# Replacements in a minibinder against a Fulvivirga glycosyltransferase

The target is a glycosyltransferase from Fulvivirga.

Target sequence: MDYSKIIDGSIPVIINNFNRYTSLKTMIEWFWGLKRRQTSIIIIDNASTLPDLLSYYDELSSSSNVQMIRLKKNEGINQILKVSMALGQFDNYIVSDADLIPYDHTPDDIIDKMEEILITYPNINHVGASLEINDLPNHYPLKHKVIDWEQKYWNEKLTPELFIAPVDTTFSMYRKSSLVTALAPSLRLNRPYTFRHVDWYLNPDNLSSEENMIIQCCSDCSTWNTLLRSIIQNKMVSPSQGT

Starting binder sequence: MEDIFDELFELAKKAEQLIEDNPDDEDDDIPDEIIEVLDELIELAEEHFAEIVKFLLDSDDDDDDDKKIIAKGIQQVVMWRIFYLDRRRRRRRR

Predicted starting complex, target first:
Amino acid sequence: MDYSKIIDGSIPVIINNFNRYTSLKTMIEWFWGLKRRQTSIIIIDNASTLPDLLSYYDELSSSSNVQMIRLKKNEGINQILKVSMALGQFDNYIVSDADLIPYDHTPDDIIDKMEEILITYPNINHVGASLEINDLPNHYPLKHKVIDWEQKYWNEKLTPELFIAPVDTTFSMYRKSSLVTALAPSLRLNRPYTFRHVDWYLNPDNLSSEENMIIQCCSDCSTWNTLLRSIIQNKMVSPSQGT
Amino acid sequence: MEDIFDELFELAKKAEQLIEDNPDDEDDDIPDEIIEVLDELIELAEEHFAEIVKFLLDSDDDDDDDKKIIAKGIQQVVMWRIFYLDRRRRRRRR
Repeated sequence: MDYSKIIDGSIPVIINNFNRYTSLKTMIEWFWGLKRRQTSIIIIDNASTLPDLLSYYDELSSSSNVQMIRLKKNEGINQILKVSMALGQFDNYIVSDADLIPYDHTPDDIIDKMEEILITYPNINHVGASLEINDLPNHYPLKHKVIDWEQKYWNEKLTPELFIAPVDTTFSMYRKSSLVTALAPSLRLNRPYTFRHVDWYLNPDNLSSEENMIIQCCSDCSTWNTLLRSIIQNKMVSPSQGT
Repeated sequence: MEDIFDELFELAKKAEQLIEDNPDDEDDDIPDEIIEVLDELIELAEEHFAEIVKFLLDSDDDDDDDKKIIAKGIQQVVMWRIFYLDRRRRRRRR
């Protein structure tokens, strides 16, 4: 694997993507706007089909700090493991989900903060950002299931700024030579170092064409979208609306 | 050391031995016993995640062999499970 677009002194960022355009673009622009640390972004594309995303990938191909790995089929986590093993030899690295956006005030020193945490706690494999749950909209049908699931990661404080909680991918910095896994010892940062998971804000009564594509095409992606697709299909089979 | 760390350690050693005794052959089925031991390890590690992290963060650092074994062993168990389960059944999401 050729990683010639990794800029010396930057932090590698691995993003595993399938059919996410709007949130991916938001996150890439957010990374480019970070003034404290430069990033070099590796996008693993799992054979996405969304035309706006494919056009965006063509635009990104001219970037000096974005490298594309275009797969012929959806390979799930396998390519992240391969890329992280290659890049993790040299530096700490970030894995970010493609379906996250920063919340309004996510600080631009988050990379420095995560490195400080890994130095302070040498037996921790990785440190992640927490996912916002206090502003989930009532129109999202799985809101309460998400809160029931996610709130447990906000419960056990190690310090005022850190929780003891597993982090599977989300937005996480991994220690040099460590592997991507949810079971390895990890911490989560408290506010303000948080992101929104865009799927938890979906309005089934007002979906964009991208959102519809993601919900319909995602056979193996998210448990949340699998459940949501069931709910939407149930409504669409009814003889009348609103049932 | 609590009984959960002794159990984690013993299950990790059992998994390592089973994997060594059953060299990977892409044409052969993966022995169910390997998957069962890995699942047991994962369930135990998930159930006791906070206790394991607190043990590793306790101010005693660095050269405690038990801490090193546990920290690295969990990573290895997850890698083995991902590898073997991908070969037998559907891929998992992120």

All structures and binding effects here are computed predictions, not measurements.

## Arginine 90 to aspartate, arginine 92 to lysine, arginine 94 to glutamate

These arginines, at the binder's C-terminal end, make no lasting target contact. Imagine a mutant that differs from the starting design only by these replacements. How would its affinity compare?

Prediction: Comparable affinity, roughly unchanged. The new residues also stay off the target, probably too distant for their charge to matter. The starting design remains the running best.

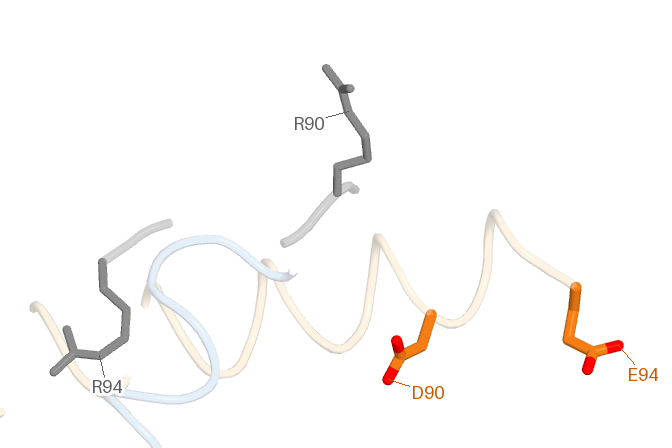
Arginine 94 to glutamate and arginine 90 to aspartate, with old side chains gray and new ones orange; target residues, blue in close-ups, are too distant to appear. Here and below, any dashes link polar atoms that lie close in one sampled model; the text counts only contacts that most of the models share.

## Alanine 50 to isoleucine, leucine 85 to aspartate

Ala50, in the binder's second helix, grazes target Glu156 and Ile164. Leu85, in its third helix, has no steady target contact. Does this mutant lose affinity?

Prediction: No, it gains affinity and becomes the running best. Ile50 packs against both target residues, binder Gln75 gains contact with target Leu179, and Asp85 stays clear. The larger hydrophobic side chain at 50 plausibly fills space that alanine leaves empty, though neither replacement is tested alone.

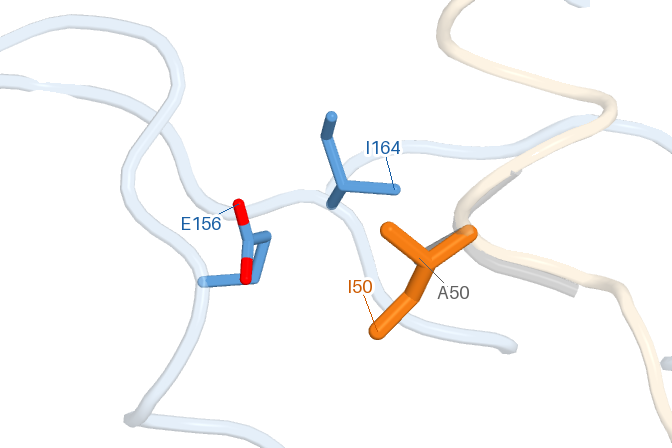
Alanine 50 to isoleucine, beside target Glu156 and Ile164.

## Glutamate 46 to threonine, arginine 94 to lysine

Binder Glu46, in the second helix, rests against target Leu183, while Arg94 is off the interface. Are these replacements expected to increase affinity?

Prediction: No; no change is expected, and neither is kept. The shorter Thr46 only brushes Leu183, Lys94 makes no contact, and binder Gln75 loses target Leu179. These lost contacts seem to contribute little.

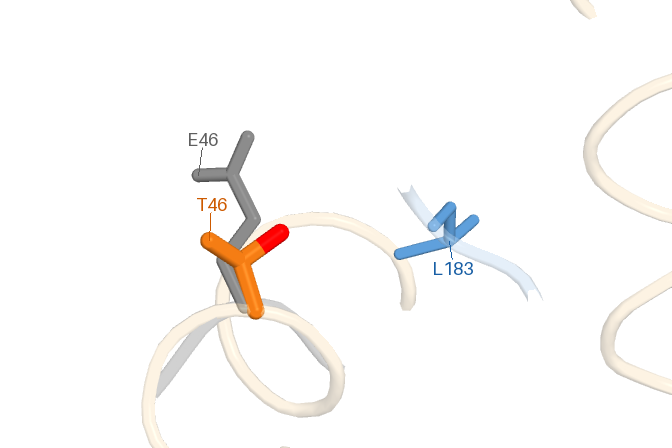
Glutamate 46 to threonine, beside target Leu183.

## Isoleucine 42 to glutamine, phenylalanine 49 to tyrosine

In the binder's second helix, Ile42 touches target Leu183, and Phe49 lies against target Ile164, Ala165, Pro166, Pro185 and Ser186. Does this pair improve binding?

Prediction: No, it's roughly neutral, and the running best stands. Gln42 still touches Leu183. Tyr49 hydrogen-bonds to Ser186 and the backbone of target Ala184 and Ser186, but loses Ile164. Binder Val77 gains target Leu183, while Gln75 loses target Leu179. The new bonds may merely repay the lost packing and the cost of taking polar groups out of water.

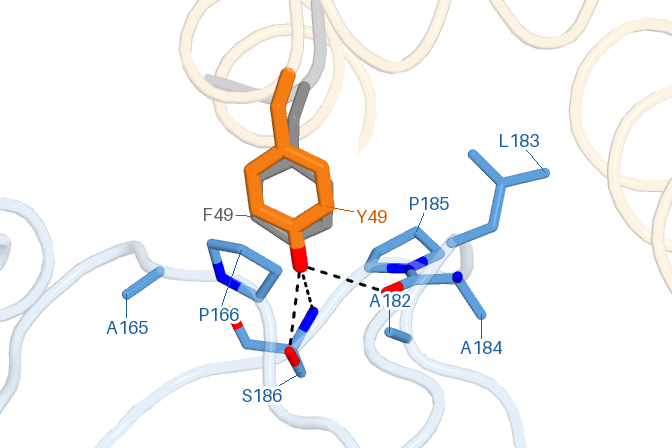
Phenylalanine 49 to tyrosine, with target Ala165, Pro166 and Ala182 through Ser186.

## Phenylalanine 49 to tryptophan, aspartate 58 to proline, methionine 79 to leucine

Binder Phe49 covers the target patch around Pro166 and Pro185. Asp58, in the loop after the second helix, has no steady contact, and Met79, in the third helix, touches target Met85 and Leu179. How would this mutant's affinity compare with the running best?

Prediction: Higher affinity, and all three replacements carry forward. Trp49 keeps phenylalanine's contacts and hydrogen-bonds to the backbone of target Leu183. Pro58 meets target Tyr121, while Leu79 keeps only Leu179. Binder Leu56 and Ile74 gain packing against target Asn123 and Pro185, respectively. Tryptophan offers a broad ring with a hydrogen-bond donor, and proline may stiffen the loop, but their shares cannot be separated.

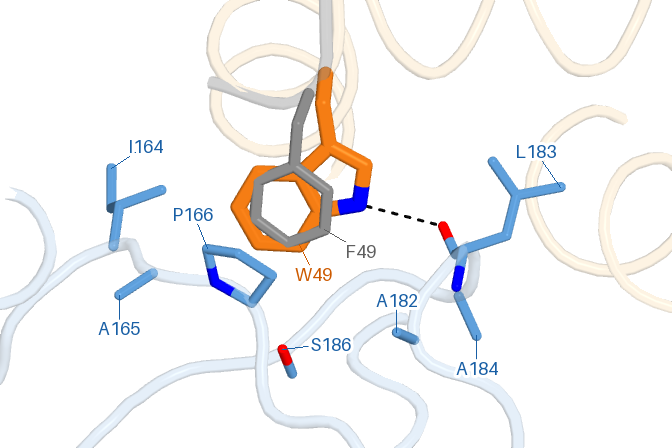
Phenylalanine 49 to tryptophan, with target Ile164, Ala165, Pro166, Leu183 and Ser186.

## Valine 53 to isoleucine, leucine 57 to phenylalanine, leucine 79 to phenylalanine

Val53, in the binder's second helix, contacts target Ile164 and Pro185. Loop residue Leu57 nestles among target Tyr121, Ile124 and Leu158, and Leu79 touches target Leu179. Does this mutant lose affinity?

Prediction: Yes, a great deal is lost, and the mutant is dropped. No reliable bound arrangement emerges, so its contacts are unknown. Every replacement adds bulk, which may overcrowd a close-fitting surface.

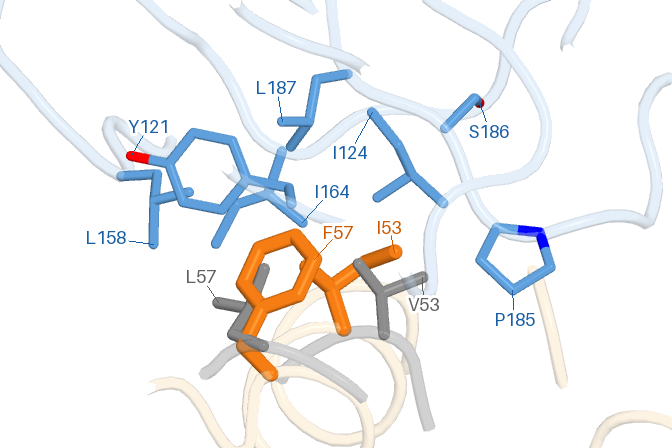
Leucine 57 to phenylalanine and valine 53 to isoleucine, with target Tyr121, Ile124, Leu158, Ile164 and Pro185.

## Glutamate 46 to phenylalanine, tryptophan 49 to leucine, glutamine 75 to tryptophan

Binder Glu46 touches target Leu183, and Trp49 bonds to that residue's backbone. Gln75, in the third helix, touches target Ser178 and hydrogen-bonds to target Asn125 and the Leu179 backbone. Is this combination expected to increase affinity?

Prediction: No; a large decrease is expected, and nothing is kept. The binder cannot be placed with confidence. Leucine lacks tryptophan's ring and donor, and a bulky Trp75 is unlikely to reproduce glutamine's bonds, but any of the replacements could be responsible.

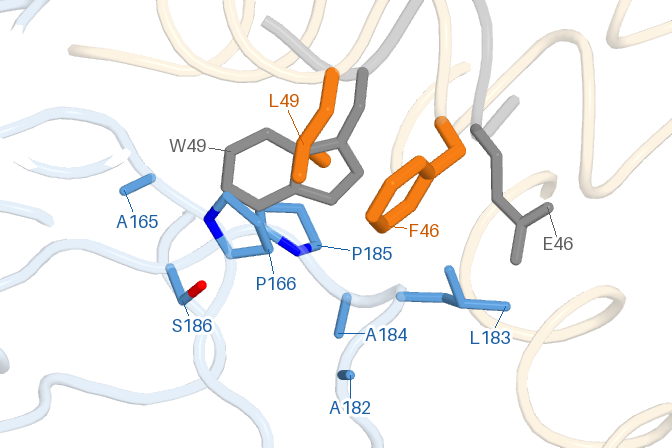
Tryptophan 49 to leucine and glutamate 46 to phenylalanine, with target Ala165, Pro166 and Ala182 through Ser186.

## Tryptophan 49 to phenylalanine, glutamine 76 to leucine

Binder Trp49 combines broad packing with its bond to target Leu183. Gln76, in the third helix, has no steady target contact. Does this pair improve binding?

Prediction: No, it makes binding worse, and the running best stays. Phe49 packs against the same residues without the hydrogen bond, binder Leu57 loses target Ile124, and Leu76 makes no contact. Position 49 is the likelier cause. Since tyrosine's bonds bring no gain earlier, tryptophan's advantage probably involves shape as well as bonding.

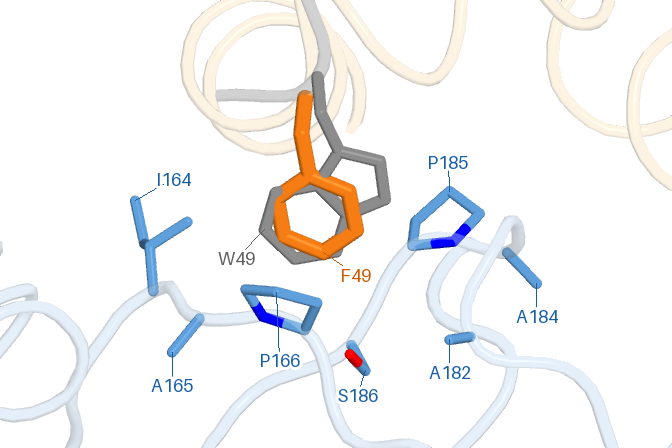
Tryptophan 49 to phenylalanine, with target Ile164, Ala165, Pro166, Pro185 and Ser186.

## Leucine 38 to alanine, leucine 57 to methionine

Leu38, in the binder's second helix, is off the interface. Leu57 contacts target Tyr121, Ile124 and Leu158. Imagine the running best with only these replacements. How would its affinity compare?

Prediction: Higher affinity, making this the running best. Met57 keeps the same partners, and Ala38 touches none. Binder Ala45 and Trp49 now pack against target Leu183, while Ile74 loses target Pro185. Flexible methionine may fit its hydrophobic site better, or the smaller Ala38 may let the helix settle differently.

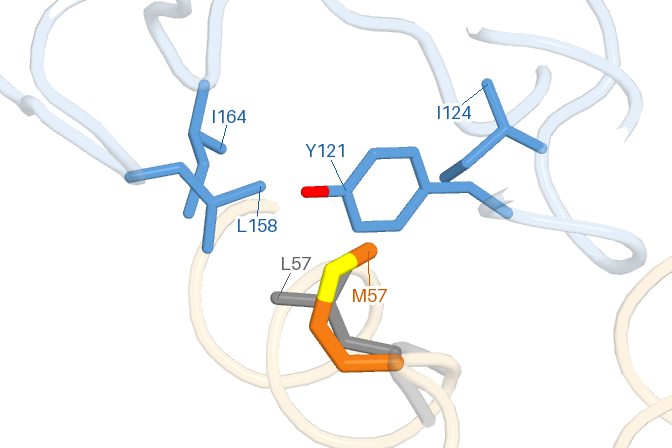
Leucine 57 to methionine, with target Tyr121, Ile124, Leu158 and Ile164.

## Serine 59 to glycine, alanine 71 to tyrosine

Binder loop residue Ser59 has no steady target contact, and Ala71, in the third helix, just reaches target Asn123. Does this mutant lose affinity?

Prediction: Yes, and the loss is large, so neither replacement is kept. Gly59 stays clear. Tyr71 packs against target Asn123, Ile124 and Pro185 and bonds to the Ile124 backbone, yet binder Ala45, Trp49 and Ile74 lose their packing against target Leu183. The ring may make its own contacts at the expense of the overall fit.

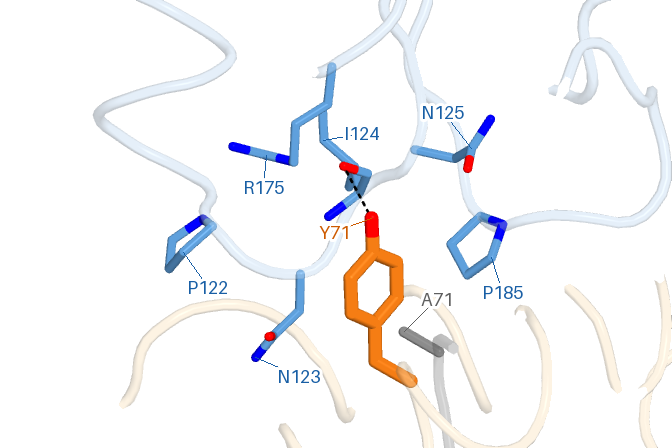
Alanine 71 to tyrosine, with target Pro122 through Asn125, Arg175 and Pro185.

## Alanine 45 to valine, aspartate 60 to asparagine

Ala45, in the binder's second helix, sits against target Leu183. Loop residue Asp60 is off the interface. Are these replacements expected to increase affinity?

Prediction: No; no change is expected, and the running best stands. Val45 only skims Leu183, and Asn60 makes no contact. Binder Trp49 and Ile74 lose packing against Leu183, while Ile74 gains target Pro185. Some rearrangement here appears tolerable, so lost Leu183 contacts alone may not explain the previous result.

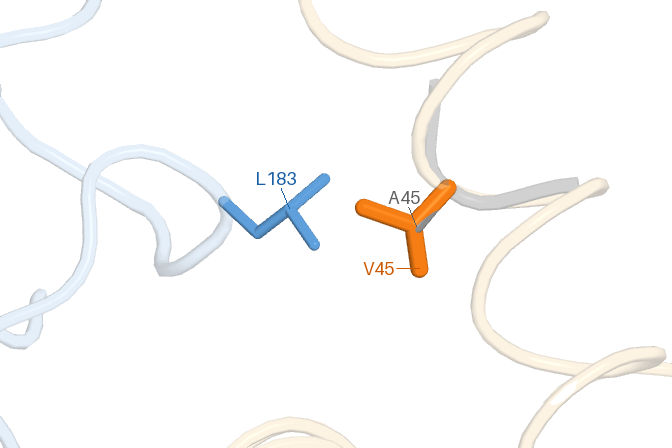
Alanine 45 to valine, beside target Leu183.

## Aspartate 61 to leucine, isoleucine 74 to valine

Binder loop residue Asp61 has no steady target contact. Ile74, in the third helix, presses against target Leu183. Does this pair improve binding?

Prediction: No, it makes binding much worse and is discarded. Leu61 stays clear, and Val74 scarcely reaches target Leu183 and Pro185. Binder Gln75 loses target Ser178 and its bond to the Leu179 backbone. The shorter side chain at 74 may leave this helix poorly seated.

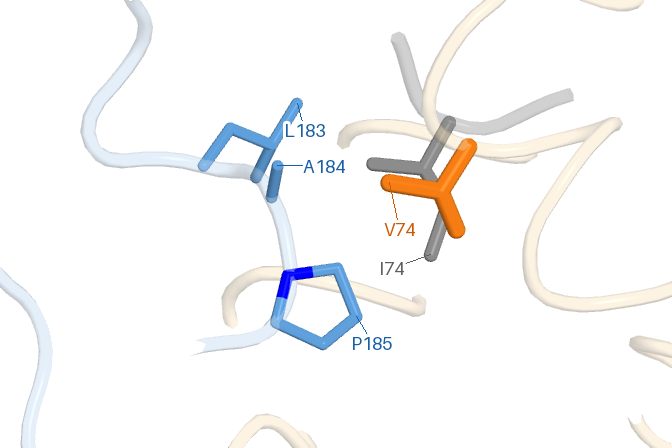
Isoleucine 74 to valine, with target Leu183, Ala184 and Pro185.

## Serine 59 to glycine, aspartate 60 to asparagine, alanine 71 to tyrosine

Binder Ser59 and Asp60 lie off the interface, and Ala71 grazes target Asn123. How would a mutant with these replacements compare with the running best?

Prediction: Lower affinity, so it is not kept. Tyr71 contacts target Asn123, Ile124, Asn125 and Pro185 and bonds to the Ile124 backbone. Binder Ala45, Trp49 and Ile74 again lose packing against target Leu183, suggesting the same crowding. The loss is milder with Asn60 present, which the contacts do not explain, as neither loop residue touches the target.

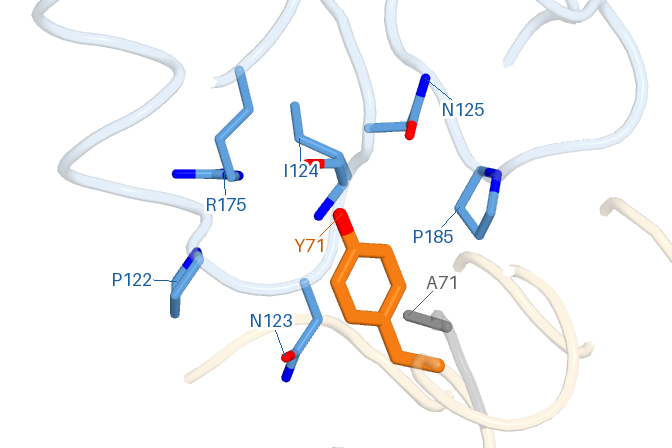
Alanine 71 to tyrosine, with target Pro122 through Asn125, Arg175 and Pro185.

## Methionine 57 to histidine, proline 58 to tyrosine

In the binder's loop, Met57 contacts target Tyr121, Ile124 and Leu158, and Pro58 leans on Tyr121. Does this mutant lose affinity?

Prediction: Yes, affinity falls sharply, and the running best stays. His57 loses Ile124, and Tyr58 makes no steady contact. Binder Ile50 loses target Glu156, and Leu56 loses its backbone hydrogen bond to target Asn123. A polar ring probably suits this hydrophobic site poorly, and removing proline may loosen the loop.

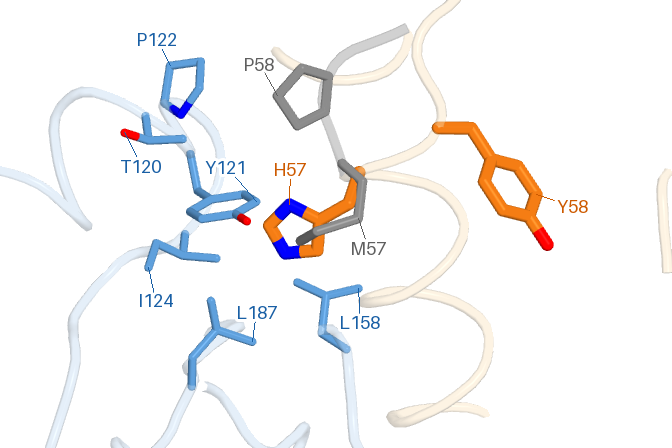
Methionine 57 to histidine and proline 58 to tyrosine, with target Tyr121, Ile124 and Leu158.

## Valine 53 to alanine, alanine 71 to tyrosine

Binder Val53 packs against target Ile164 and Pro185, while Ala71 lightly touches target Asn123. Are these replacements expected to increase affinity?

Prediction: No; a decrease is expected, and both are dropped. Ala53 hardly reaches valine's partners, and Tyr71 contacts target Asn123, Ile124 and Asn125. Binder Trp49 gains a bond to the target Ala182 backbone, and Met57 gains target Leu187. These additions apparently cannot offset thinner packing at 53, bulk at 71, or both.

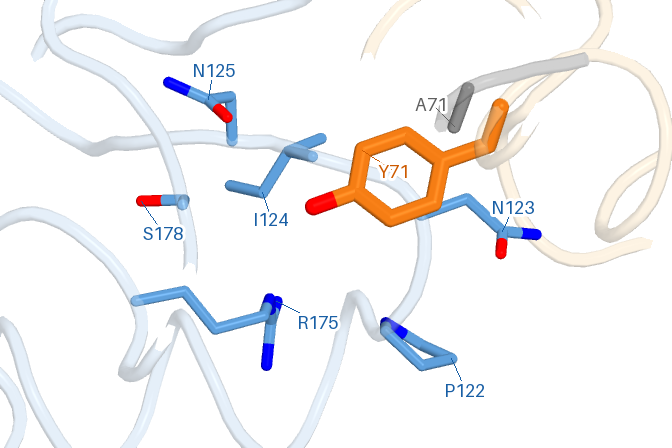
Alanine 71 to tyrosine, with target Pro122 through Asn125, Arg175 and Ser178.

## Serine 59 to glycine, aspartate 61 to leucine, lysine 72 to aspartate

Ser59 and Asp61, in the binder's loop, and Lys72, in its third helix, have no steady target contacts. Does this combination improve binding?

Prediction: No, it's roughly neutral and is not kept. The new residues stay clear, though binder Leu56 loses its backbone bond to target Asn123. Because Gly59 and Leu61 are tolerated here, their earlier companions, Tyr71 and Val74, are the likelier causes of those predicted losses.

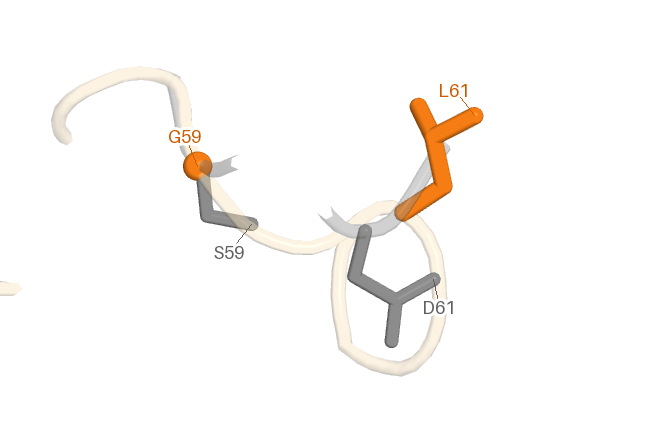
Serine 59 to glycine and aspartate 61 to leucine, with no target residue near enough to draw.

## Isoleucine 42 to methionine, methionine 57 to tyrosine

Binder Ile42 touches target Leu183, and Met57 sits among target Tyr121, Ile124 and Leu158. Imagine the running best with only these replacements. How would its affinity compare?

Prediction: Much lower affinity, and the mutant is set aside. No dependable complex emerges from which to read contacts. Position 42 tolerates glutamine earlier, whereas every ring tried at 57 accompanies a large predicted loss, so Tyr57 is the stronger suspect.

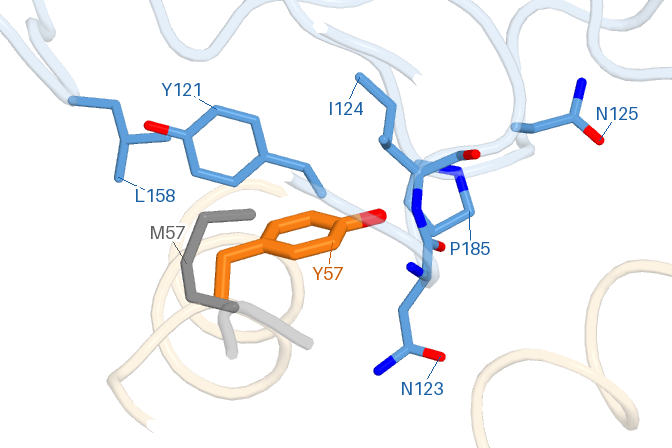
Methionine 57 to tyrosine, with target Tyr121, Asn123, Ile124, Asn125, Leu158 and Pro185.

## Valine 53 to tyrosine, valine 78 to alanine

Binder Val53 contacts target Ile164 and Pro185. Val78, in the third helix, contacts target Leu179, Thr181 and Leu183. Does this mutant lose affinity?

Prediction: Yes, much is lost, and the running best stands. The binder's placement is too uncertain to assign contacts. Tyrosine may overfill the space at 53, while alanine may leave a gap at 78.

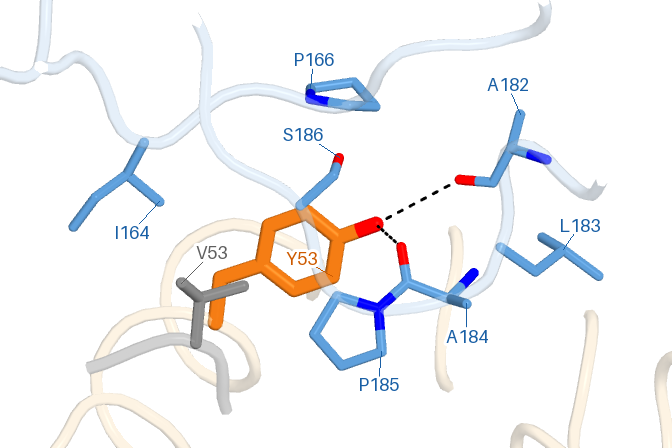
Valine 53 to tyrosine, with target Ile164, Pro166 and Ala182 through Ser186.

## What the target wants from a binder

The best design overall is the mutant that adds leucine 38 to alanine and leucine 57 to methionine to the inherited Trp49, Ile50, Pro58, Leu79 and Asp85. It is predicted to bind far better than the starting design, with a confidently modelled interface.

Final binder sequence: MEDIFDELFELAKKAEQLIEDNPDDEDDDIPDEIIEVADELIELAEEHWIEIVKFLMPSDDDDDDDKKIIAKGIQQVVLWRIFYDDRRRRRRRR

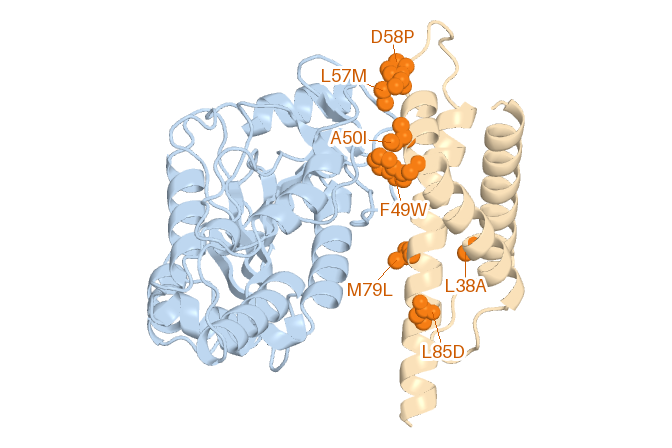
The final complex, with the target pale blue, the binder pale orange and side chains that differ from the start as orange spheres.

The predictions favor closely fitted hydrophobic packing, although replacements made in groups leave individual credit uncertain. On the binder's second helix, they favor tryptophan at 49, spanning target Ile164 to Pro166 and Pro185 and bonding to the Leu183 backbone. Beside it, isoleucine at 50 and valine at 53 cover target Ile164, while Lys54, never varied, forms a salt bridge with target Glu156.

In the binder's loop, they favor a flexible, nonaromatic side chain such as methionine at 57, among target Tyr121, Ile124 and Leu158, followed by proline at 58. On the third helix, they favor medium-sized aliphatic residues, Ile74, Val78 and Leu79, against the target surface around Leu179 and Leu183, with Gln75 supplying hydrogen bonds.

The predictions disfavor mutants with rings at binder position 57, tyrosine at 71, a larger or smaller residue at 53, or shorter side chains at 49, 74 or 78. Charge changes in the binder's tail make little predicted difference, and added contacts appear useful only when the surrounding fit is preserved.